# Substitutions in an antibody Fv directed at an Asp23/Gls24 family protein

The target was an Asp23/Gls24 family envelope stress response protein from Bacillota.

Target sequence: MKEFVGGSCYVANEVIDTVIAQAAAKVEGVSQVRGYDAKNGRLKSHYDKLIQTESQDGHLITALTLSVSRDAVIKDVVYQAQVAIKEEVESMFGLVCDRVDVVVI

Starting Fv, with each chain numbered sequentially: VH: EVQLVESGGGLVQPGGSLRLSCAASGFSITDYKIHWVRKAPGKGLEWVARINALLGVTRYADSVKGRFTISADTSKNTAYLQMNSLRAEDTAVYYCSRSYSSDSSGFAYWGQGTLVTVSS VL: DIQMTQSPSSLSASVGDRVTITCRASQDIYDHLAWYQEKPGKAPKLLIYSADDLESGVPSRFSGSRSGTDFTLTISSLQPEDFATYYCQQDVGNIATFGQGTKVEIK

Here is the predicted structure of the unmutated complex.
């Protein structure tokens, strides 16, 4: 039995980015995730400033842009988004999430 | 209007070096991956390298690893391909193109290409 | 690495013919396949993206389809301007890979 995933199977970046967007969107205090259509649960196609993700050798880094609701503390919302993204990516894909960069608008 | 303009091609001897430029306009190179693709005489299209300028991540085809370096200057909205230890098989028209961060949309925008000739 | 096997490498056809070109991926690439037309001295032109989505400005005689890891480009009625070389391209993962190309020539 193979103990190791990582043969010839690749996960498309669109799949990973959708999970990232969904994880961020569930965090209390996040109003919008740029490039994510929360109503339909999917990423917008052909959209500038989407979530950007790079993975190699079982490691992942990502950057996204989100907005925070008026009543929320920006630092707390960003931290919770970073944690939620890291946990979900690591759980779902078995990757090590090294960095989550967040731009707040 | 989205535009990509390659420059820097020319004639160079084997073992020599050349730097290609891809000047982008109508979009920021931090929002897209920038690729180099080449077409050698009598050969098919070959992907060469790409850069995610926002995250600082580069990828290369095996045929050019260790000899070519892709980079970007975001203040000039320009990507570069530094080509070292050039060989005759590197002779090609070099195109730059862009892709969305999503894998699904293909390469819709291409420059006009710049010719690199590696010859004694 | 994902290999793209394109067939045929060349074909001869007449104006009005239905032309079919195939690509097979060595592993699942989902719908992440594009088709390009290349003519001498010109940059490649995107025809189809996401396996079956027609790029803006491309004539409707071009279509794409997918069955598992097999992908097909169809030209329903070949026109004189369609004599060119066609490439498939996958972009799953960290690198892009082109098929070796199919040259469509006049019979």
């Amino acid at each position: 039995m193979k103990e190791f995933v990582g043969g010839s199977c690749y996960v498309a970046n669109e799949v990973i980015d959708t999970v990232i967007a969904q994880a961020a969107a569930k965090v209390e205090g996040v109003s919008q995730v740029r490039g994510y259509d929360a109503k339909n649960g999917r990423l917008k196609s052909h959209y500038d400033k989407l979530i950007q993700t790079e993975s190699q050798d079982g490691h992942l880094i990502t950057a996204l842009t989100l907005s925070v609701s008026r009543d929320a503390v920006i630092k707390d919302v960003v931290y919770q988004a970073q944690v939620a993204i890291k946990e979900e990516v690591e759980s779902m894909f078995g990757l090590v999430c090294d960095r989550v960069d967040v731009v707040v608008i | 209007e989205v535009q990509l303009v390659e420059s820097g091609g020319g004639l160079v001897q084997p073992g020599g070096s050349l730097r290609l430029s891809c000047a982008a306009s109508g979009f920021s190179i931090t929002d897209y991956k920038i690729h180099w693709v080449r077409k050698a005489p009598g050969k098919g299209l070959e992907w060469v390298a790409r850069i995610n300028a926002l995250l600082g991540v580069t990828r290369y085809a095996d045929s050019v690893k260790g000899r070519f370096t892709i980079s970007a200057d975001t203040s000039k909205n320009t990507a570069y391909l530094q080509m070292n230890s050039l060989r005759a098989e590197d002779t090609a028209v070099y195109y730059c193109s862009r892709s969305y961060s999503s894998d699904s949309s293909g390469f819709a925008y291409w420059g006009q290409g710049t010719l690199v000739t590696v010859s004694s | 690495d994902i290999q793209m096997t394109q067939s045929p490498s060349s074909l001869s056809a007449s104006v009005g013919d239905r032309v079919t070109i195939t690509c097979r991926a060595s592993q699942d690439i989902y719908d992440h396949l594009a088709w390009y037309q290349e003519k001498p001295g010109k940059a490649p032109k995107l025809l189809i993206y996401s396996a079956d989505d027609l790029e803006s400005g491309v004539p409707s005689r071009f279509s794409g389809s997918r069955s598992g890891t097999d992908f097909t480009l169809t030209i329903s009625s070949l026109q004189p301007e369609d004599f060119a070389t066609y490439y498939c391209q996958q972009d799953v993962g960290n690198i892009a890979t082109f098929g070796q190309g199919t040259k469509v020539e006049i019979k």

All structures here were modelled, and every effect on binding is a prediction drawn from them rather than a measurement.

## CDR-L1 and CDR-H1

In the first trial, light-chain Q27Y left predicted binding essentially unchanged. The glutamine in CDR-L1 had rested against Y10 in a target loop, and the larger tyrosine reached target S8 as well. Elsewhere, heavy-chain Y32 lost its contact with target D48. The wider coverage of the loop brought no net benefit, and the starting design remained the template, the best design so far on which each trial was built.

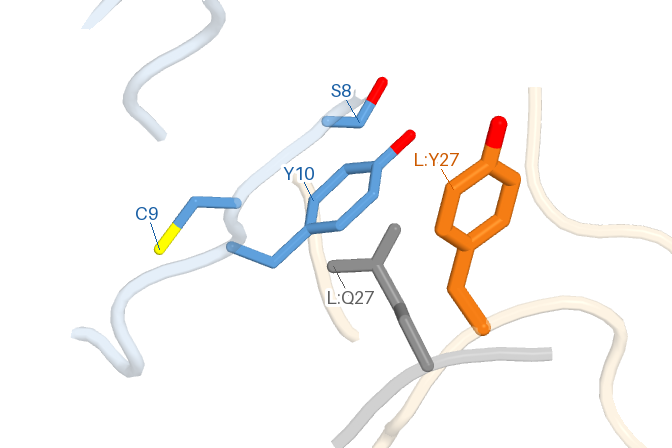
Light-chain Q27Y beside target S8, C9 and Y10, with the old side chain in gray, the new one in orange and target residues in blue. Throughout, dashed lines are the polar contacts of just the one model drawn; the description keeps to bonds found in a majority of the models.

Heavy-chain K33R was predicted to improve binding. The lysine in CDR-H1 had only grazed target N13 and E54, whereas the arginine formed a salt bridge with E54, which lies on a strand. Its longer reach and broad guanidinium group may have suited that carboxylate, although heavy-chain R59 lost its own salt bridge to E54 at the same time. The variant became the template.

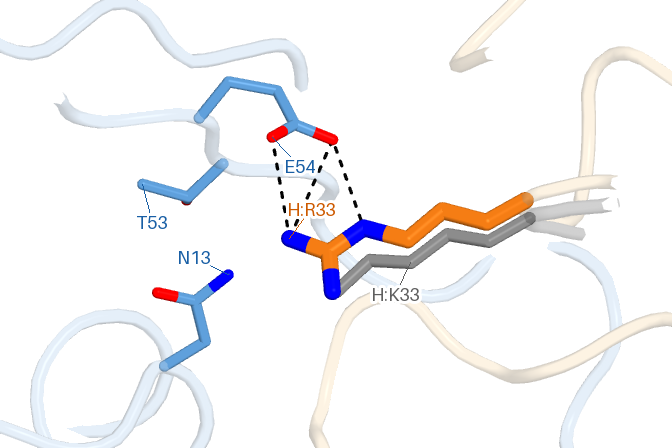
Heavy-chain K33R with target N13, T53 and E54.

Heavy-chain R33L together with light-chain Y30R was expected to make little difference to affinity. Leucine gave up the salt bridge and scarcely reached target E54. In the light chain, Y30 had lain against target Y10 and hydrogen-bonded to its backbone, while the arginine merely brushed target A12, E14 and V15. Heavy-chain S101 also lost contact with target Q52. These losses did not explain the neutral result, which suggested that the R33 salt bridge was dispensable in at least this combination. The template was kept.

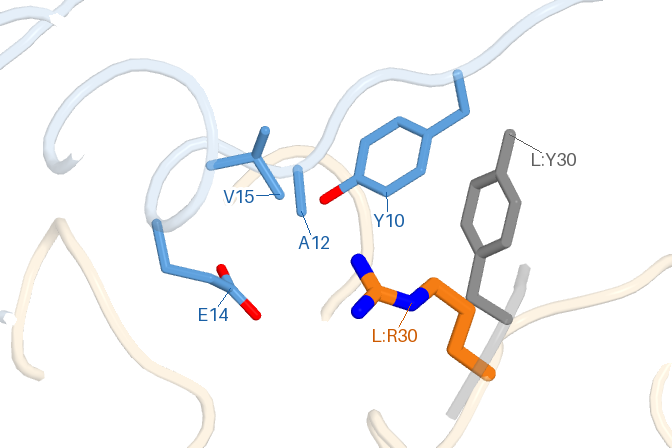
Light-chain Y30R with target Y10, A12, E14 and V15.

## The heavy-chain loops and the light-chain rim

The pairing of heavy-chain L55E with light-chain Q27F was predicted to destabilize the complex severely, and it was discarded. The variant could not be placed reliably on the target, so its contacts were unknown. In the template, L55 of CDR-H2 had nestled among target Q52, T53, E54 and I61, while light-chain Q27 had hardly met target S8 and Y10. Putting a carboxylate against I61 and beside the acidic E54 was the likelier cause, especially as an aromatic residue had already been tolerated at light-chain position 27, but neither substitution was tested alone.

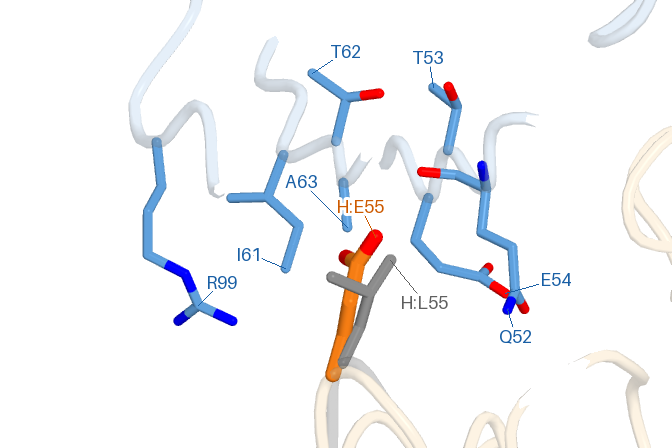
Heavy-chain L55E, with the variant laid onto the earlier design's pose, among target Q52, T53, E54, I61, T62, A63 and R99.

Heavy-chain S101V gave a better predicted binder. Both residues at this CDR-H3 position lay against target Q52, and a backbone hydrogen bond switched from target N13 to D48. Heavy-chain L55 also extended its contacts to target T62 and A63. The branched, nonpolar valine may have fitted more snugly against Q52 and helped seat the neighbouring loop on the strands. It was carried into the template.

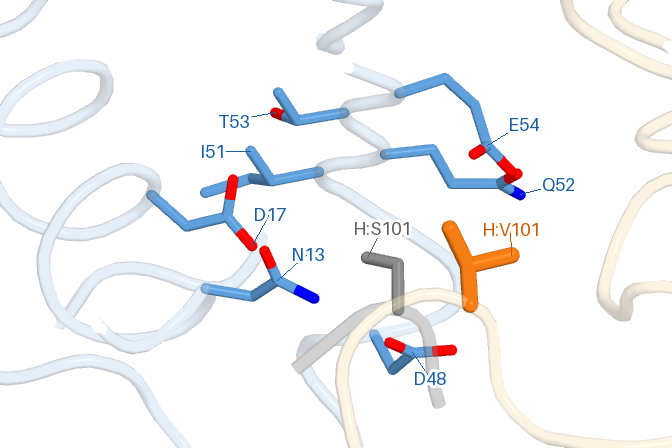
Heavy-chain S101V with target N13, D17, D48, I51, Q52, T53 and E54.

Light-chain Y30S was predicted to be roughly neutral. The tyrosine had leaned on target Y10, and the small serine made no lasting contact. Light-chain V92 now met Y10, and heavy-chain D103 gained a backbone hydrogen bond to target D48, while heavy-chain R50 lost its salt bridge with target E54. Either these changes balanced or the tyrosine had contributed little. The template retained Y30.

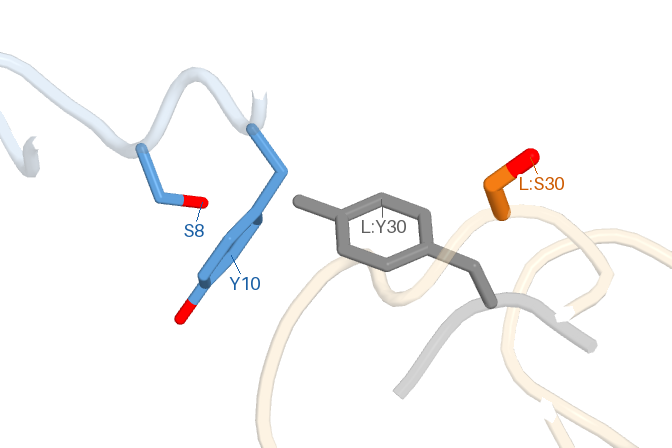
Light-chain Y30S near target S8 and Y10.

Heavy-chain V57G was expected to reduce affinity sharply. The CDR-H2 valine had covered target E54 and I61, whereas glycine kept only a marginal contact with E54, and the pose shifted. Heavy-chain L55 lost its contacts with target T62 and A63 and its backbone hydrogen bond to target R99. In the new pose, heavy-chain R33 hydrogen-bonded to the backbone of target T53 and heavy-chain Y32 met target D48, but heavy-chain D31 came close to the like charge of D48. The valine probably both filled space and braced the loop, and it stayed in the template.

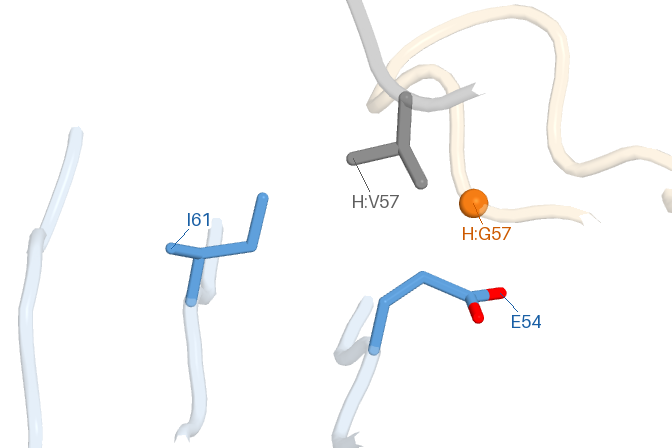
Heavy-chain V57G with target E54 and I61.

Heavy-chain L54V was predicted to impair binding and was not adopted. Leucine and valine both sat against target Q52, and the variant even gained a hydrogen bond between heavy-chain S102 and target Y47. The contacts therefore offered no clear explanation, although the shorter valine may have fitted Q52 less closely.

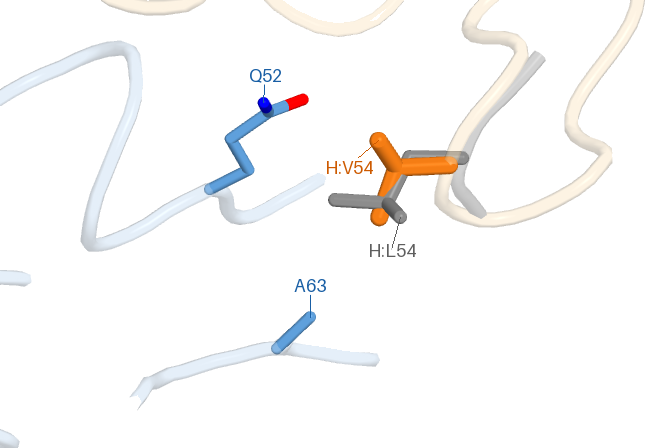
Heavy-chain L54V with target Q52 and A63.

Heavy-chain R59T combined with heavy-chain Y100K was predicted to stabilize the complex. In CDR-H2, R59 had lain along target Q56 and hydrogen-bonded to it, while threonine was almost out of reach. In CDR-H3, lysine replaced tyrosine against the helical target residue D48, and the adjacent heavy-chain S102 gained contacts with target Y47 and D48. A positive charge plausibly suited the acidic D48, though no salt bridge appeared. This trial alone could not apportion the gain, and both substitutions entered the template.

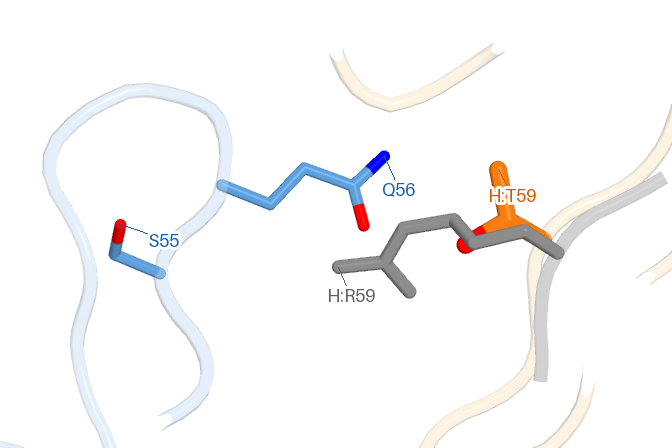
Heavy-chain R59T with target S55 and Q56.

Heavy-chain L54F produced a poorer predicted binder. Phenylalanine kept the leucine's contact with target Q52 and added one with target A63, so no lost contact accounted for the result. Since a smaller and a larger hydrophobic residue had both fared worse, the position seemed to depend on leucine's particular shape. The template kept L54.

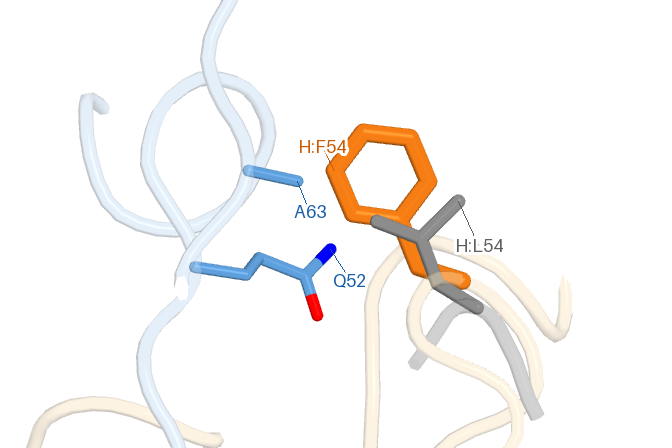
Heavy-chain L54F with target Q52 and A63.

## CDR-H3 and the surroundings of target Q56

Heavy-chain V101N and S102R, introduced together, were expected to hurt binding greatly. V101 had contacted target Q52 and, in this template, made a backbone hydrogen bond to target N13; asparagine only skimmed target D48. R102 exchanged the serine's close fit against target Y47 and D48 for a salt bridge with target D17, a backbone hydrogen bond to D48 and a hydrogen bond to the backbone of target I51. Heavy-chain L55 lost target T62, and light-chain N94 lost target Q56. The new polar bonds apparently could not make up for the disturbed packing, though neither substitution could be singled out. Both were dropped.

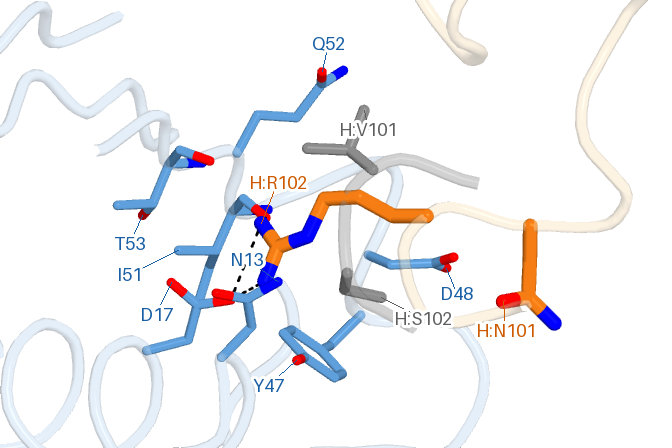
Heavy-chain S102R and V101N with target N13, D17, Y47, D48, I51, Q52 and T53.

The reversion heavy-chain T59R had no appreciable effect on predicted binding. Arginine regained the hydrogen bond and close contact with target Q56 that threonine lacked, so those interactions seemed to be worth little. Because this variant retained K100, it also pointed to heavy-chain Y100K as the source of the earlier joint gain. The template continued with T59.

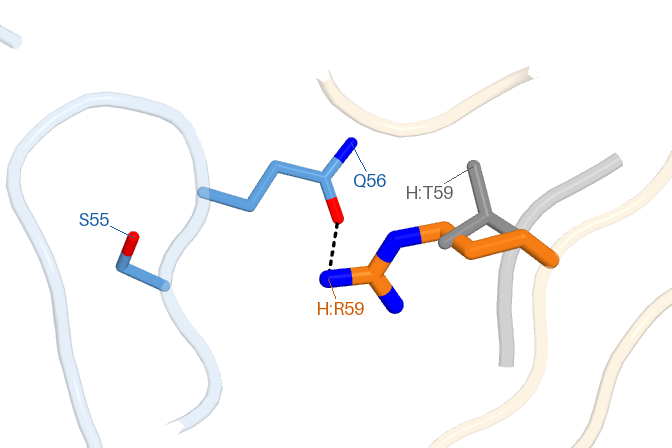
Heavy-chain T59R with target S55 and Q56.

Heavy-chain T59Y was expected neither to help nor to hurt. Unlike threonine, tyrosine lay against target Q56 and hydrogen-bonded to it, while light-chain N94 lost its contact with the same residue. Small, basic and aromatic side chains had now performed alike at heavy-chain position 59, and the template was left as it was.

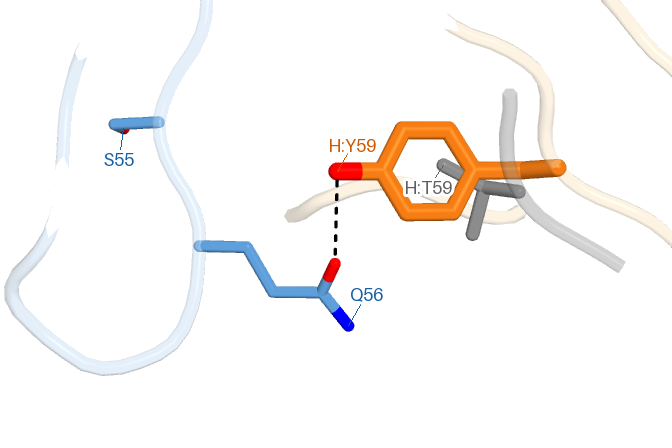
Heavy-chain T59Y with target S55 and Q56.

Heavy-chain S102E was predicted to impair binding. Glutamate abandoned the serine's contacts with target Y47 and D48 and hydrogen-bonded to the backbone of target T53, bringing its charge near target D17. Repulsion may have contributed, but the oppositely charged arginine had also been part of a poorer variant, so leaving the Y47 and D48 surface was a possible common cause. The template retained serine.

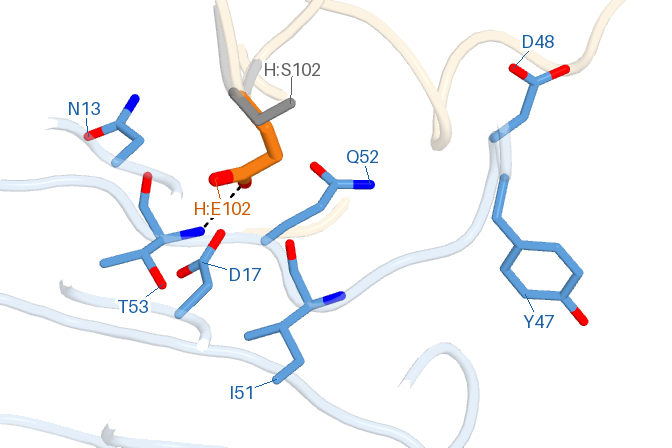
Heavy-chain S102E with target N13, D17, Y47, D48, I51, Q52 and T53.

## The target strand and the loops around it

Heavy-chain N52S was expected to reduce affinity. The CDR-H2 asparagine had hydrogen-bonded to target Q52 and E54, whereas serine stayed against E54 without either bond. The longer amide, which can both donate and accept hydrogen bonds, was probably needed to span these strand residues, and it remained in the template.

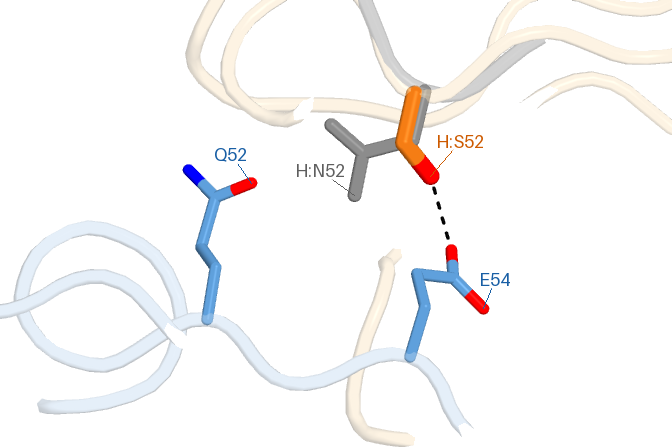
Heavy-chain N52S with target Q52 and E54.

Light-chain V92F with light-chain N94G left predicted affinity about where it had been. Within CDR-L3, phenylalanine settled against target Y10, which valine had only just reached, while glycine gave up the asparagine's contact with target Q56. The effects may have cancelled or may both have been small. Neither substitution was carried forward.

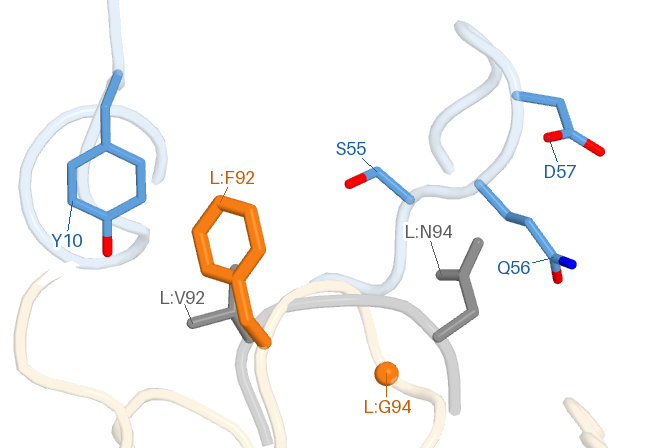
Light-chain V92F and N94G with target Y10, S55, Q56 and D57.

Heavy-chain S102P yielded a much poorer predicted binder. Proline met target D48 and K49 instead of Y47 and D48. Heavy-chain R33 gained a hydrogen bond to target Q52, but heavy-chain V101 lost Q52, heavy-chain L55 lost target T62 and light-chain N94 lost target Q56. Proline restricts the backbone and lacks an amide hydrogen, so it may have reshaped CDR-H3. Like the other replacements at this position, it gave up the contact with Y47, and the template was unchanged.

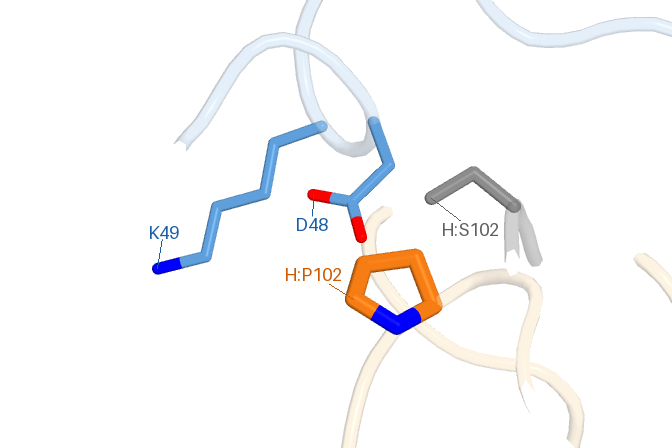
Heavy-chain S102P, with the old binder laid onto the new pose, beside target D48 and K49.

Heavy-chain R33H was predicted to destabilize the complex and was not retained. The shorter, mostly uncharged histidine replaced the salt bridge to target E54 with a hydrogen bond. Heavy-chain V101 gained contact with target D48, and light-chain N94 lost target Q56. Loss of charge could be only a partial explanation, because leucine had been tolerated here in an earlier template, alongside light-chain Y30R. Side-chain shape and context may also have mattered.

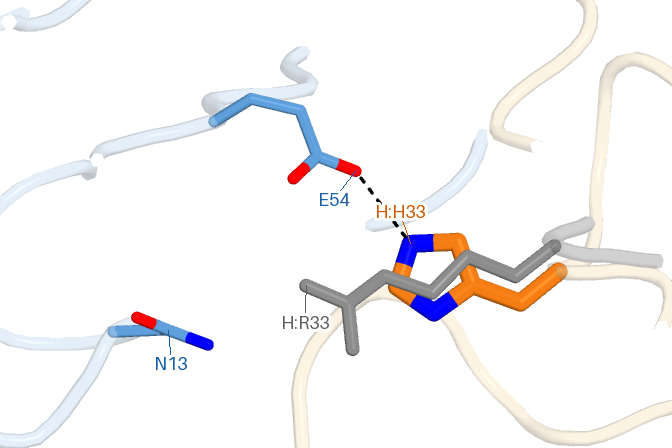
Heavy-chain R33H with target N13 and E54.

## The interface as a whole

The best design carried heavy-chain K33R, R59T, Y100K and S101V, with the original light chain. It was a far better predicted binder than the starting Fv, and its interface was modelled with confidence.

Final Fv: VH: EVQLVESGGGLVQPGGSLRLSCAASGFSITDYRIHWVRKAPGKGLEWVARINALLGVTTYADSVKGRFTISADTSKNTAYLQMNSLRAEDTAVYYCSRSKVSDSSGFAYWGQGTLVTVSS VL: DIQMTQSPSSLSASVGDRVTITCRASQDIYDHLAWYQEKPGKAPKLLIYSADDLESGVPSRFSGSRSGTDFTLTISSLQPEDFATYYCQQDVGNIATFGQGTKVEIK

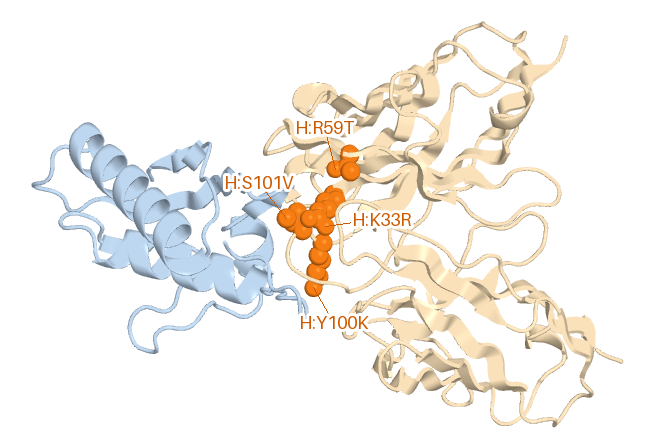
The whole final complex, with the target in pale blue, the binder in pale orange and the side chains that differ from the start as orange spheres.

The predictions favored a heavy-chain grip on the target strands around Q52, E54 and I61. This called for nonpolar side chains in CDR-H2: leucine specifically at position 54, valine at 57, and the leucine at 55 that spread across to target T62 and A63. Polar partners complemented them, with heavy-chain N52 hydrogen-bonding to target Q52 and E54, and heavy-chain R33 and R50 forming salt bridges with E54. Arginine was preferred to lysine or histidine at position 33, although its salt bridge did not appear indispensable.

In CDR-H3, the models favored lysine at position 100 against target D48, valine at 101 against target Q52, and a small serine at 102 against target Y47 and D48. Heavy-chain position 59 and the light-chain positions tried near target Y10 and Q56 were largely permissive, and extra contacts there brought no predicted gain. The changes to avoid in the heavy chain were removing the side chain at 57, resizing L54, shortening N52, and placing glutamate or proline at 102. On the less direct evidence of paired substitutions, the predictions also argued against an acid at 55 and against asparagine at 101 combined with arginine at 102.